The target was a DUF2384 domain-containing protein from Burkholderia.

Target sequence: MPIVSAQHFAAALHIDMQTLARLAHVHRNTISRLPGAESVQKYLRDALRVIRAATDISGDIRSTLFWYRNDPLPTFGYKTAEELISEGRTEDLLRYC

Starting antibody Fv, numbered sequentially along each chain (H: marks heavy, L: light; target residues have no prefix): VH: EVKLVESEGGLVQPGSSMKFSCTASGFTFILSLMAWVRQVPGKGLEWVANIEGLKGKTDYLDSLKSRFIISRDNAKNILYLQMSSLKSEDTATYYCARLTPPYTLTYWGQGTTLTVSS VL: DIVMTQSQKFMSTSVGDRVSVTCKASQNIGNKLAWYQQKPGQSPKALIYSASTRLSGVPDRFTGSGSGTDFTLTINNVQSEDLAYFCQQFYESTFTFGGGTKLEIK

The structures and binding effects described here may be plausible, but all were computed rather than measured.

## Round 1

The binder was altered by H:N50->K/H:P101->N. In CDR-H2, H:N50 had hydrogen-bonded to Y78, while H:P101 in CDR-H3 had rested against N70 and D71. The predicted grip loosened, and the starting design remained the parent sequence.

H:N101 formed a backbone hydrogen bond with N70 and reached T80. However, H:K50 only leaned on Y78, and H:D59 also lost its bond to that tyrosine. Those losses may have outweighed the gain.

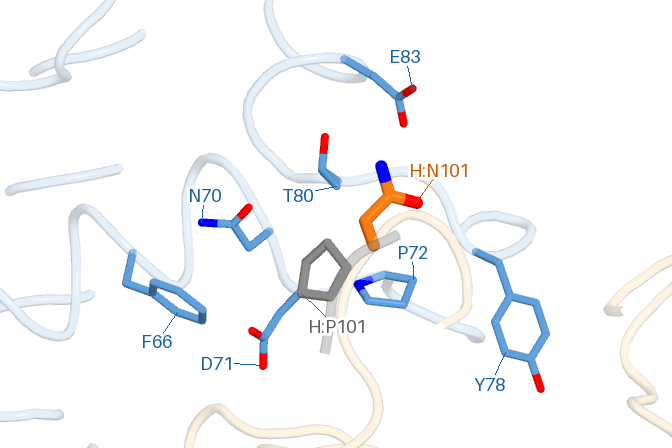
H:P101->N near N70, D71 and T80, with the old side chain gray, the new one orange and target residues blue. In every panel, a dashed line is a polar contact in that particular model; the discussion ignores those that don't recur across predictions.

## Round 2

Next came H:L31->Y/H:K55->F. The CDR-H1 leucine had packed against S58 and W67, and the CDR-H2 lysine against Y96. Modelled binding suffered badly, so the pair was dropped.

The variant could not be placed reliably on the target. One or both rings may have been too bulky, but there were no dependable contacts to check.

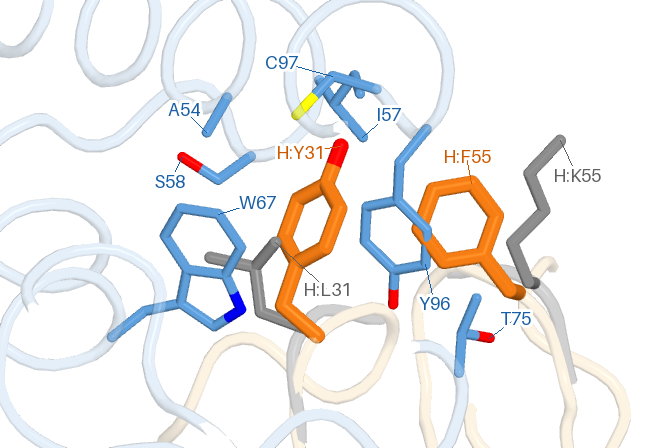
H:L31->Y/H:K55->F laid onto the parent sequence's pose, near S58, W67 and Y96.

## Round 3

H:P101->T/L:F95->L replaced the proline beside N70 and D71, along with a CDR-L3 residue that had no lasting target contact. With these changes, predicted binding improved, and the variant became the parent sequence.

H:T101 made a backbone hydrogen bond with N70 and packed against N70, P72 and T80, while H:R98 picked up F66. Removing proline frees a backbone NH, which probably helped, this time with H:N50 intact. L:L95 stayed off the target, though an indirect contribution was possible.

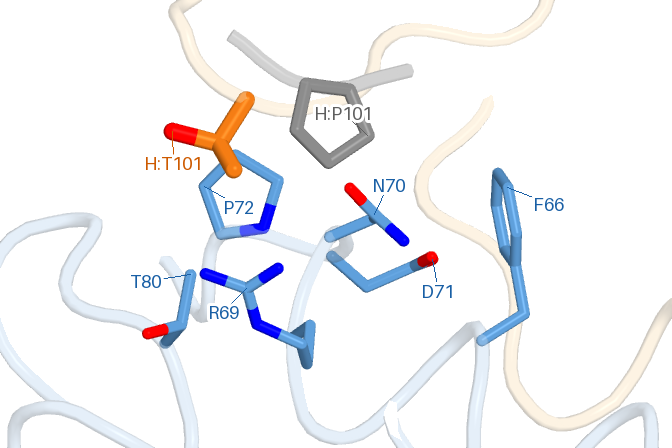
H:P101->T beside N70, P72 and T80.

## Round 4

H:I30->W/H:L54->K changed a CDR-H1 residue touching I57 and a CDR-H2 residue touching I57 and Y96. The computed effect was strongly unfavorable, and neither change was kept.

H:K54 held Y96 but lost I57. H:W30 reached I57 and S58, while H:L31 lost S58 and gained a backbone bond to W67. A charge probably suited this hydrophobic patch poorly, and the tryptophan may have crowded its neighbor.

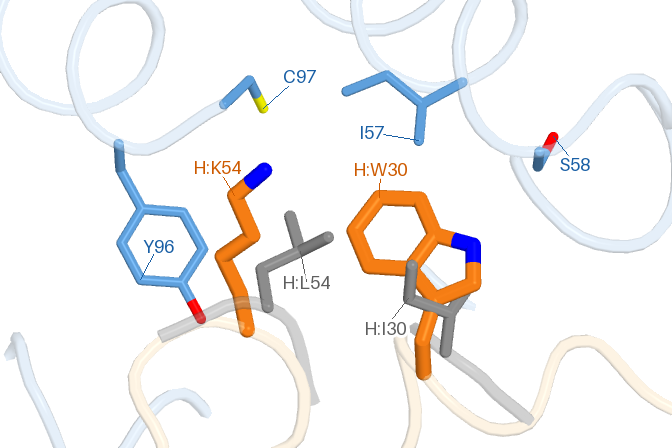
H:I30->W/H:L54->K around I57, S58 and Y96.

## Round 5

H:S32->D/L:S93->G exchanged two serines, one in CDR-H1 that grazed D71 and one in CDR-L3 that lay against Y78. The modelled hold weakened, and the parent sequence stayed.

H:D32 put a negative charge near D71, where repulsion seemed likely. L:G93, with no side chain, hardly reached Y78, and H:T101 lost P72. Either change could have been costly.

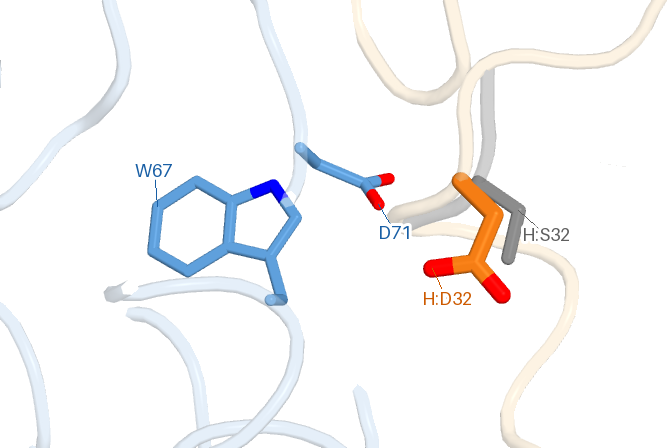
H:S32->D near W67 and D71.

## Round 6

In H:T28->A/H:T100->I, the CDR-H1 threonine had touched S58 and hydrogen-bonded to S63, while the CDR-H3 threonine had packed against F66. Predicted binding improved, and both changes were carried forward.

H:I100 kept F66 and added N70, and H:L31 gained a backbone bond to W67. H:A28 only brushed its former partners. A more hydrophobic side chain against the F66 ring plausibly made up for that loss.

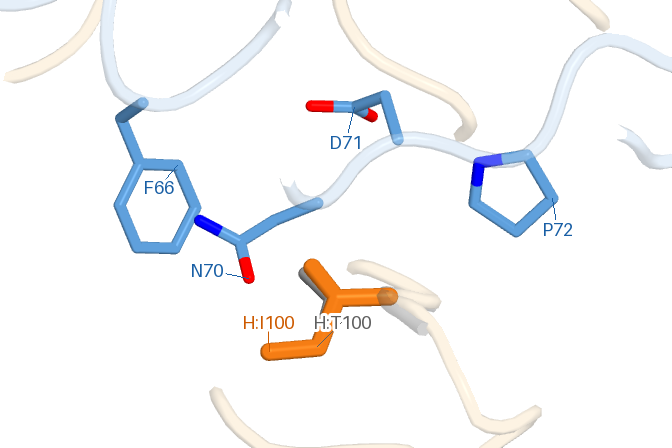
H:T100->I beside F66 and N70.

## Round 7

H:S32->M/H:Y103->F replaced the serine at the edge of D71 and a CDR-H3 tyrosine that packed against P72 and Y78 and bonded to the Y78 backbone. With this pair, binding was predicted to strengthen, giving a new parent sequence.

H:M32 stretched across S63, W67 and D71, and H:F103 kept its packing without the hydrogen bond. H:A28 gained a backbone bond to S63, H:L31 reached T64, and H:L99 met P72. Meanwhile, H:R98 lost F66 and a salt bridge to D71, and H:T101 lost P72. The methionine probably helped by filling space the serine had left open.

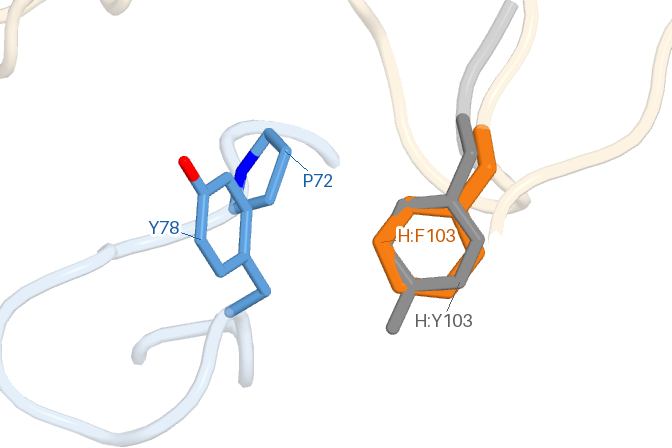
H:Y103->F against P72 and Y78.

## Round 8

H:T101->R/H:Y107->F fell entirely in CDR-H3. The threonine had hydrogen-bonded to N70 and packed against N70 and T80, while the tyrosine had skimmed F66. The computed effect was about neutral, and the parent sequence was retained.

H:R101 kept the backbone-to-backbone bond and added P72 packing, a bond to the Y78 backbone and a salt bridge with E83. H:F107 settled against F66. Why these additions brought no advantage was unclear, although ordering and desolvating an arginine has a cost.

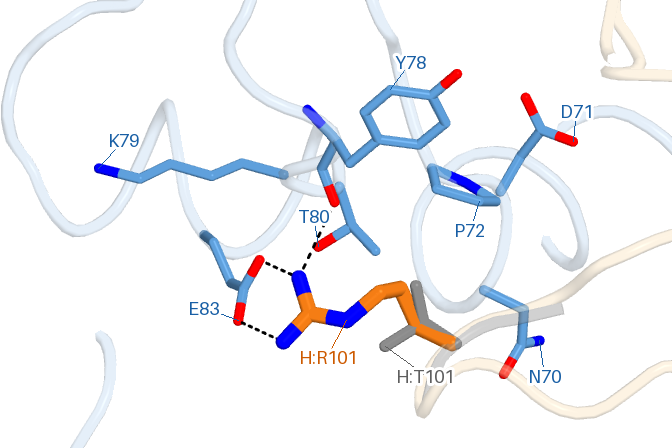
H:T101->R among N70, Y78, T80 and E83.

## Round 9

The binder was altered by H:F27->W/H:Y107->P, at CDR-H1 and CDR-H3 positions that had lightly touched S63 and F66, respectively. Its predicted grip stayed much as it was, so neither change was adopted.

H:W27 spread over R62, S63 and F66, while H:P107 made no persistent contact. Despite small gains elsewhere, H:M32 lost S63 and W67, and H:L31 lost its bond to W67. The loop appeared to trade one set of contacts for another.

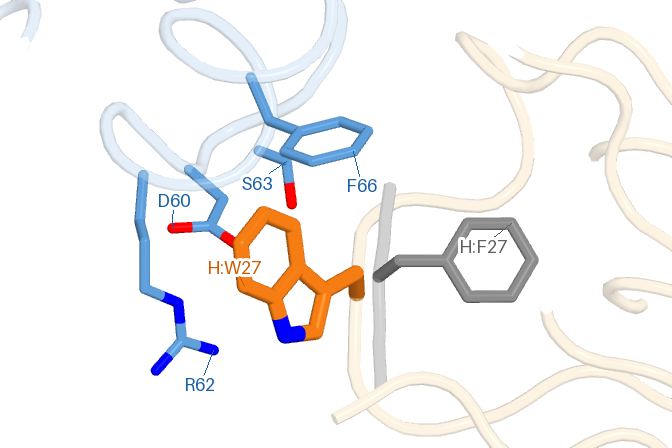
H:F27->W beside R62, S63 and F66.

## Round 10

H:M32->S/H:K57->Y removed the methionine spanning S63, W67 and D71, and a CDR-H2 lysine resting on P74. Modelled binding suffered, and the pair was discarded.

H:Y57 still touched P74, but H:S32 scarcely reached D71. The round 7 gains at H:A28, H:L31 and H:L99 disappeared, and H:R98 recovered its old contacts. This reversal supported a role for the methionine, although the tyrosine's effect could not be separated.

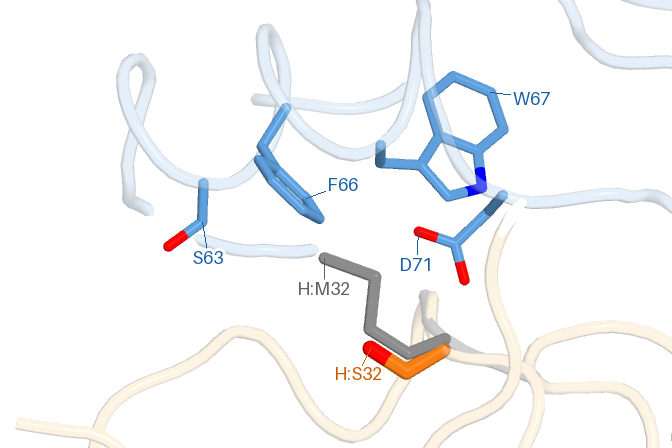
H:M32->S near S63, W67 and D71.

## Round 11

Next was H:L33->F/H:E52->D. In CDR-H1, the leucine had packed against P72, P74 and Y78, with a backbone bond to D71. In CDR-H2, the glutamate had touched P74, T75 and Y96, bonding to both the side chain and backbone of T75. With these changes, predicted binding weakened sharply, and the parent sequence stood.

H:D52 bonded to T75 and Y96 but no longer packed against them or reached the T75 backbone, suggesting it was too short. H:F33 kept the leucine's contacts, though its bulk may explain why H:M32 lost D71.

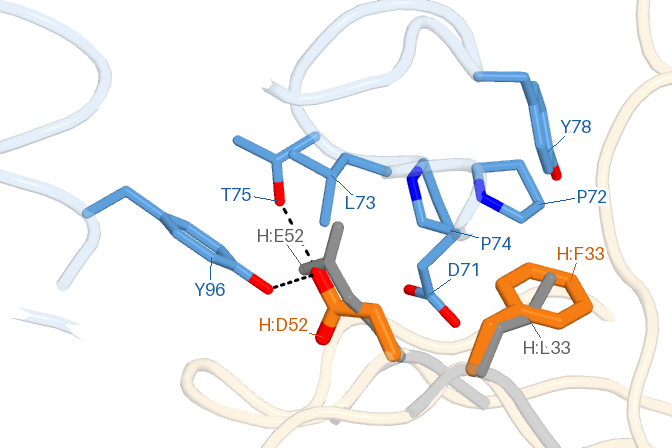
H:L33->F/H:E52->D along P72, P74, T75, Y78 and Y96.

## Round 12

H:I30->F/H:T101->S changed the isoleucine on I57 and the threonine against N70 and T80. The computed effect was unfavorable, and neither was carried forward.

H:S101 kept the backbone-to-backbone bond but lost T80 and the other bond to N70, hinting that threonine's methyl group mattered. H:F30 added S58, but H:L31 lost S58 and T64, and H:A28 lost its bond to S63. As in round 4, a ring here seemed to displace its neighbor.

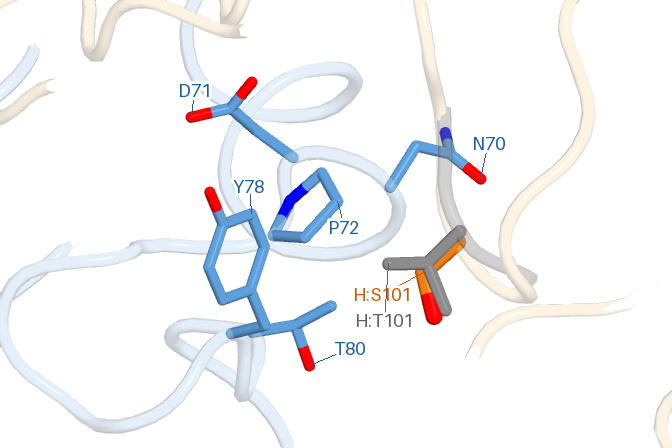
H:T101->S near N70 and T80.

## Round 13

H:M32->F/H:K55->I replaced the methionine on S63, W67 and D71 and the lysine on T75 and Y96. The modelled hold was essentially unchanged, as was the parent sequence.

H:F32 kept the methionine's partners and added F66. H:I55 retained only Y96, and H:L99 lost P72. Position H:32 therefore seemed to accept more than one large hydrophobic residue.

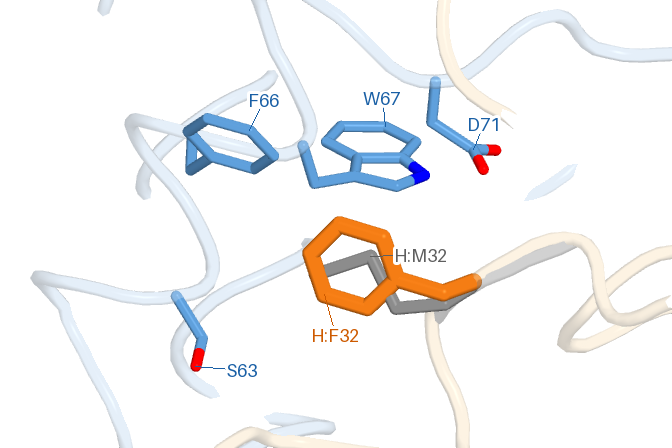
H:M32->F among S63, F66, W67 and D71.

## Round 14

H:L99->F/H:I100->V involved CDR-H3 neighbors, the first touching P72 and the second F66 and N70. Predicted binding was largely unaffected, and the pair was not adopted.

Both replacements kept the same partners, although H:T101 lost one of its bonds to N70. Hydrophobic character may have mattered more here than exact size.

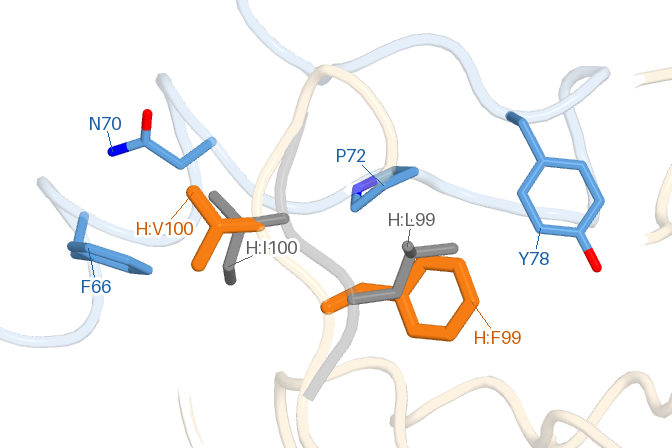
H:L99->F/H:I100->V beside F66, N70 and P72.

## Round 15

In H:L31->Y/L:F90->H, the leucine had packed against S58, T64 and W67, with a backbone bond to W67. The CDR-L3 phenylalanine had lain against Y78. With this pair, predicted binding fell steeply, and the parent sequence stayed.

H:Y31 made hydrogen bonds to A54, S58 and T64 but lost the one to W67. H:A28 and H:M32 lost S63, H:L54 lost C97, and L:H90 came away from Y78. Together with round 2, this suggested that tyrosine was too large at H:31, though the lost light-chain packing could also have hurt.

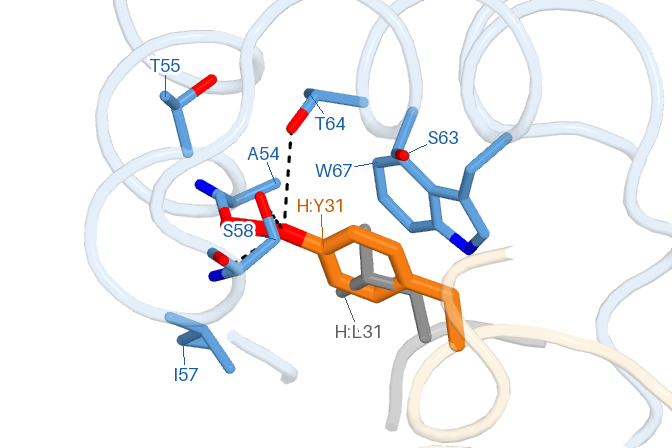
H:L31->Y among A54, I57, S58, T64 and W67.

## Round 16

H:E52->L/H:L99->G removed the glutamate bonded to T75 and the leucine resting on P72. The computed effect was highly unfavorable, so both were rejected.

No trustworthy bound arrangement emerged. Leucine could not supply the glutamate's hydrogen bonds, and glycine offered no side chain for packing, so either might have been responsible.

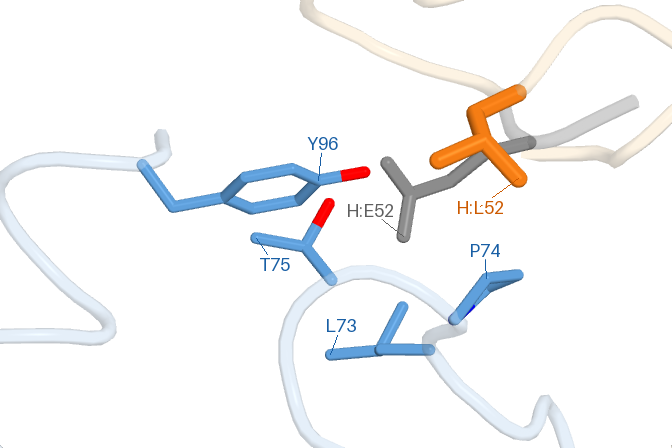
H:E52->L near P74, T75 and Y96.

## Round 17

The binder was altered by H:A28->P/H:T101->I. The alanine's backbone had bonded to S63, and the threonine had engaged N70 and T80. The predicted grip loosened, leaving the parent sequence in place.

H:P28 touched S58 and S63 but had no backbone NH to donate. H:I101 kept the backbone-to-backbone bond and added P72, but lost the other bond to N70. H:L31, H:M32 and H:L99 also shed contacts. The extra packing apparently did not repay these losses.

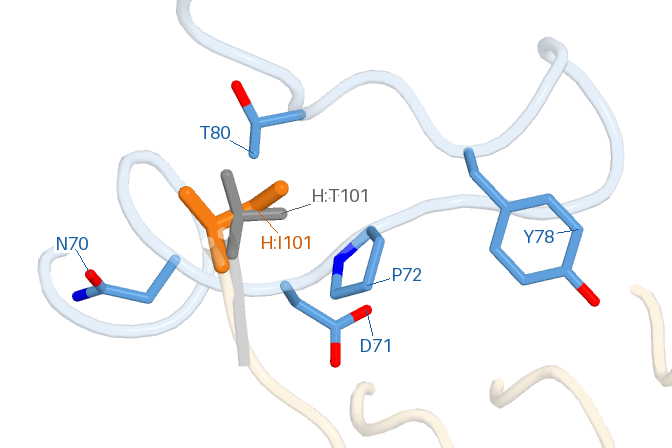
H:T101->I beside N70, P72 and T80.

## Round 18

H:I30->S/H:L33->I changed the isoleucine on I57 and the leucine against P72, P74 and Y78. Modelled binding suffered, and the pair was dropped.

H:I33 kept its partners and packed against D71, but H:S30 only grazed I57. Although H:M32 and H:R98 picked up F66, CDR-H1 lost contacts with S63 and T64. Less hydrophobic cover on I57 was a plausible cause.

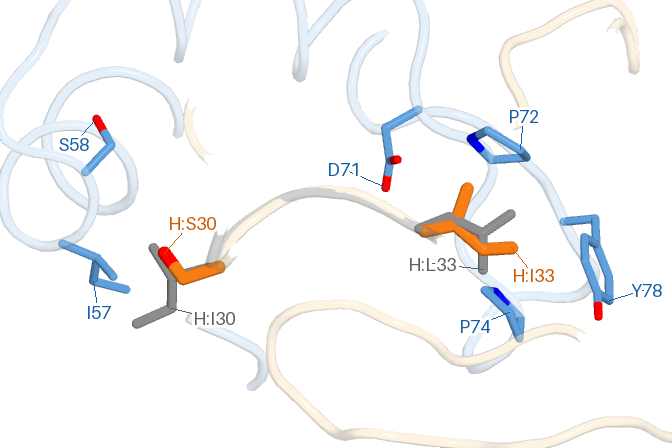
H:I30->S/H:L33->I near I57, D71, P72, P74 and Y78.

## What the predictions favored

The best design came from round 7 and carried H:T28->A/H:S32->M/H:T100->I/H:P101->T/H:Y103->F/L:F95->L. It was predicted to bind far better than the start, with a confidently modelled interface.

Final sequence: VH: EVKLVESEGGLVQPGSSMKFSCTASGFAFILMLMAWVRQVPGKGLEWVANIEGLKGKTDYLDSLKSRFIISRDNAKNILYLQMSSLKSEDTATYYCARLITPFTLTYWGQGTTLTVSS VL: DIVMTQSQKFMSTSVGDRVSVTCKASQNIGNKLAWYQQKPGQSPKALIYSASTRLSGVPDRFTGSGSGTDFTLTINNVQSEDLAYFCQQFYESTLTFGGGTKLEIK

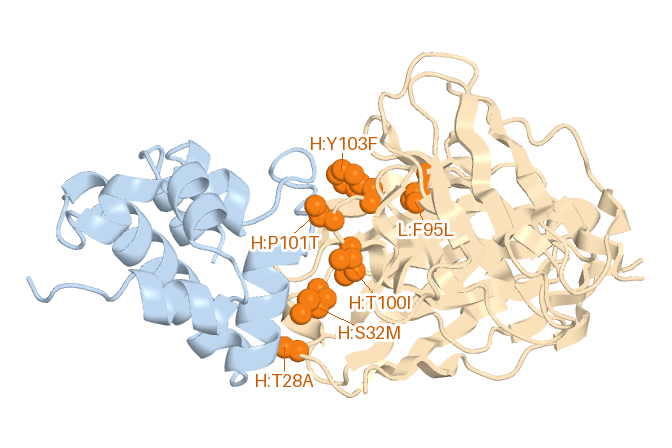
The final complex, with the target pale blue, the binder pale orange and side chains that differ from the start as orange spheres.

Because changes came in pairs, each positional preference was an inference. On the helical surface around I57, F66 and W67, the predictions favored fitted hydrophobic side chains: isoleucine at H:30, leucine at H:31 and H:54, methionine or phenylalanine at H:32, and isoleucine or valine at H:100.

Around N70 and the loop running through Y78, they favored nonpolar packing from H:L33, H:L99, H:F103 and L:F90, together with well-placed hydrogen bonds. These came from H:E52 reaching T75, H:N50 and H:D59 meeting Y78, and a non-proline backbone at H:101 pairing with N70. Threonine suited that position, and arginine seemed tolerated.

The predictions argued against aromatic rings at H:30 and H:31, serine at H:30 or H:32, an acid beside D71, lysine at H:50 or H:54, proline at H:28, and shortening H:E52 or removing its carboxylate. Additional contacts often brought no predicted gain, especially when neighboring residues lost theirs.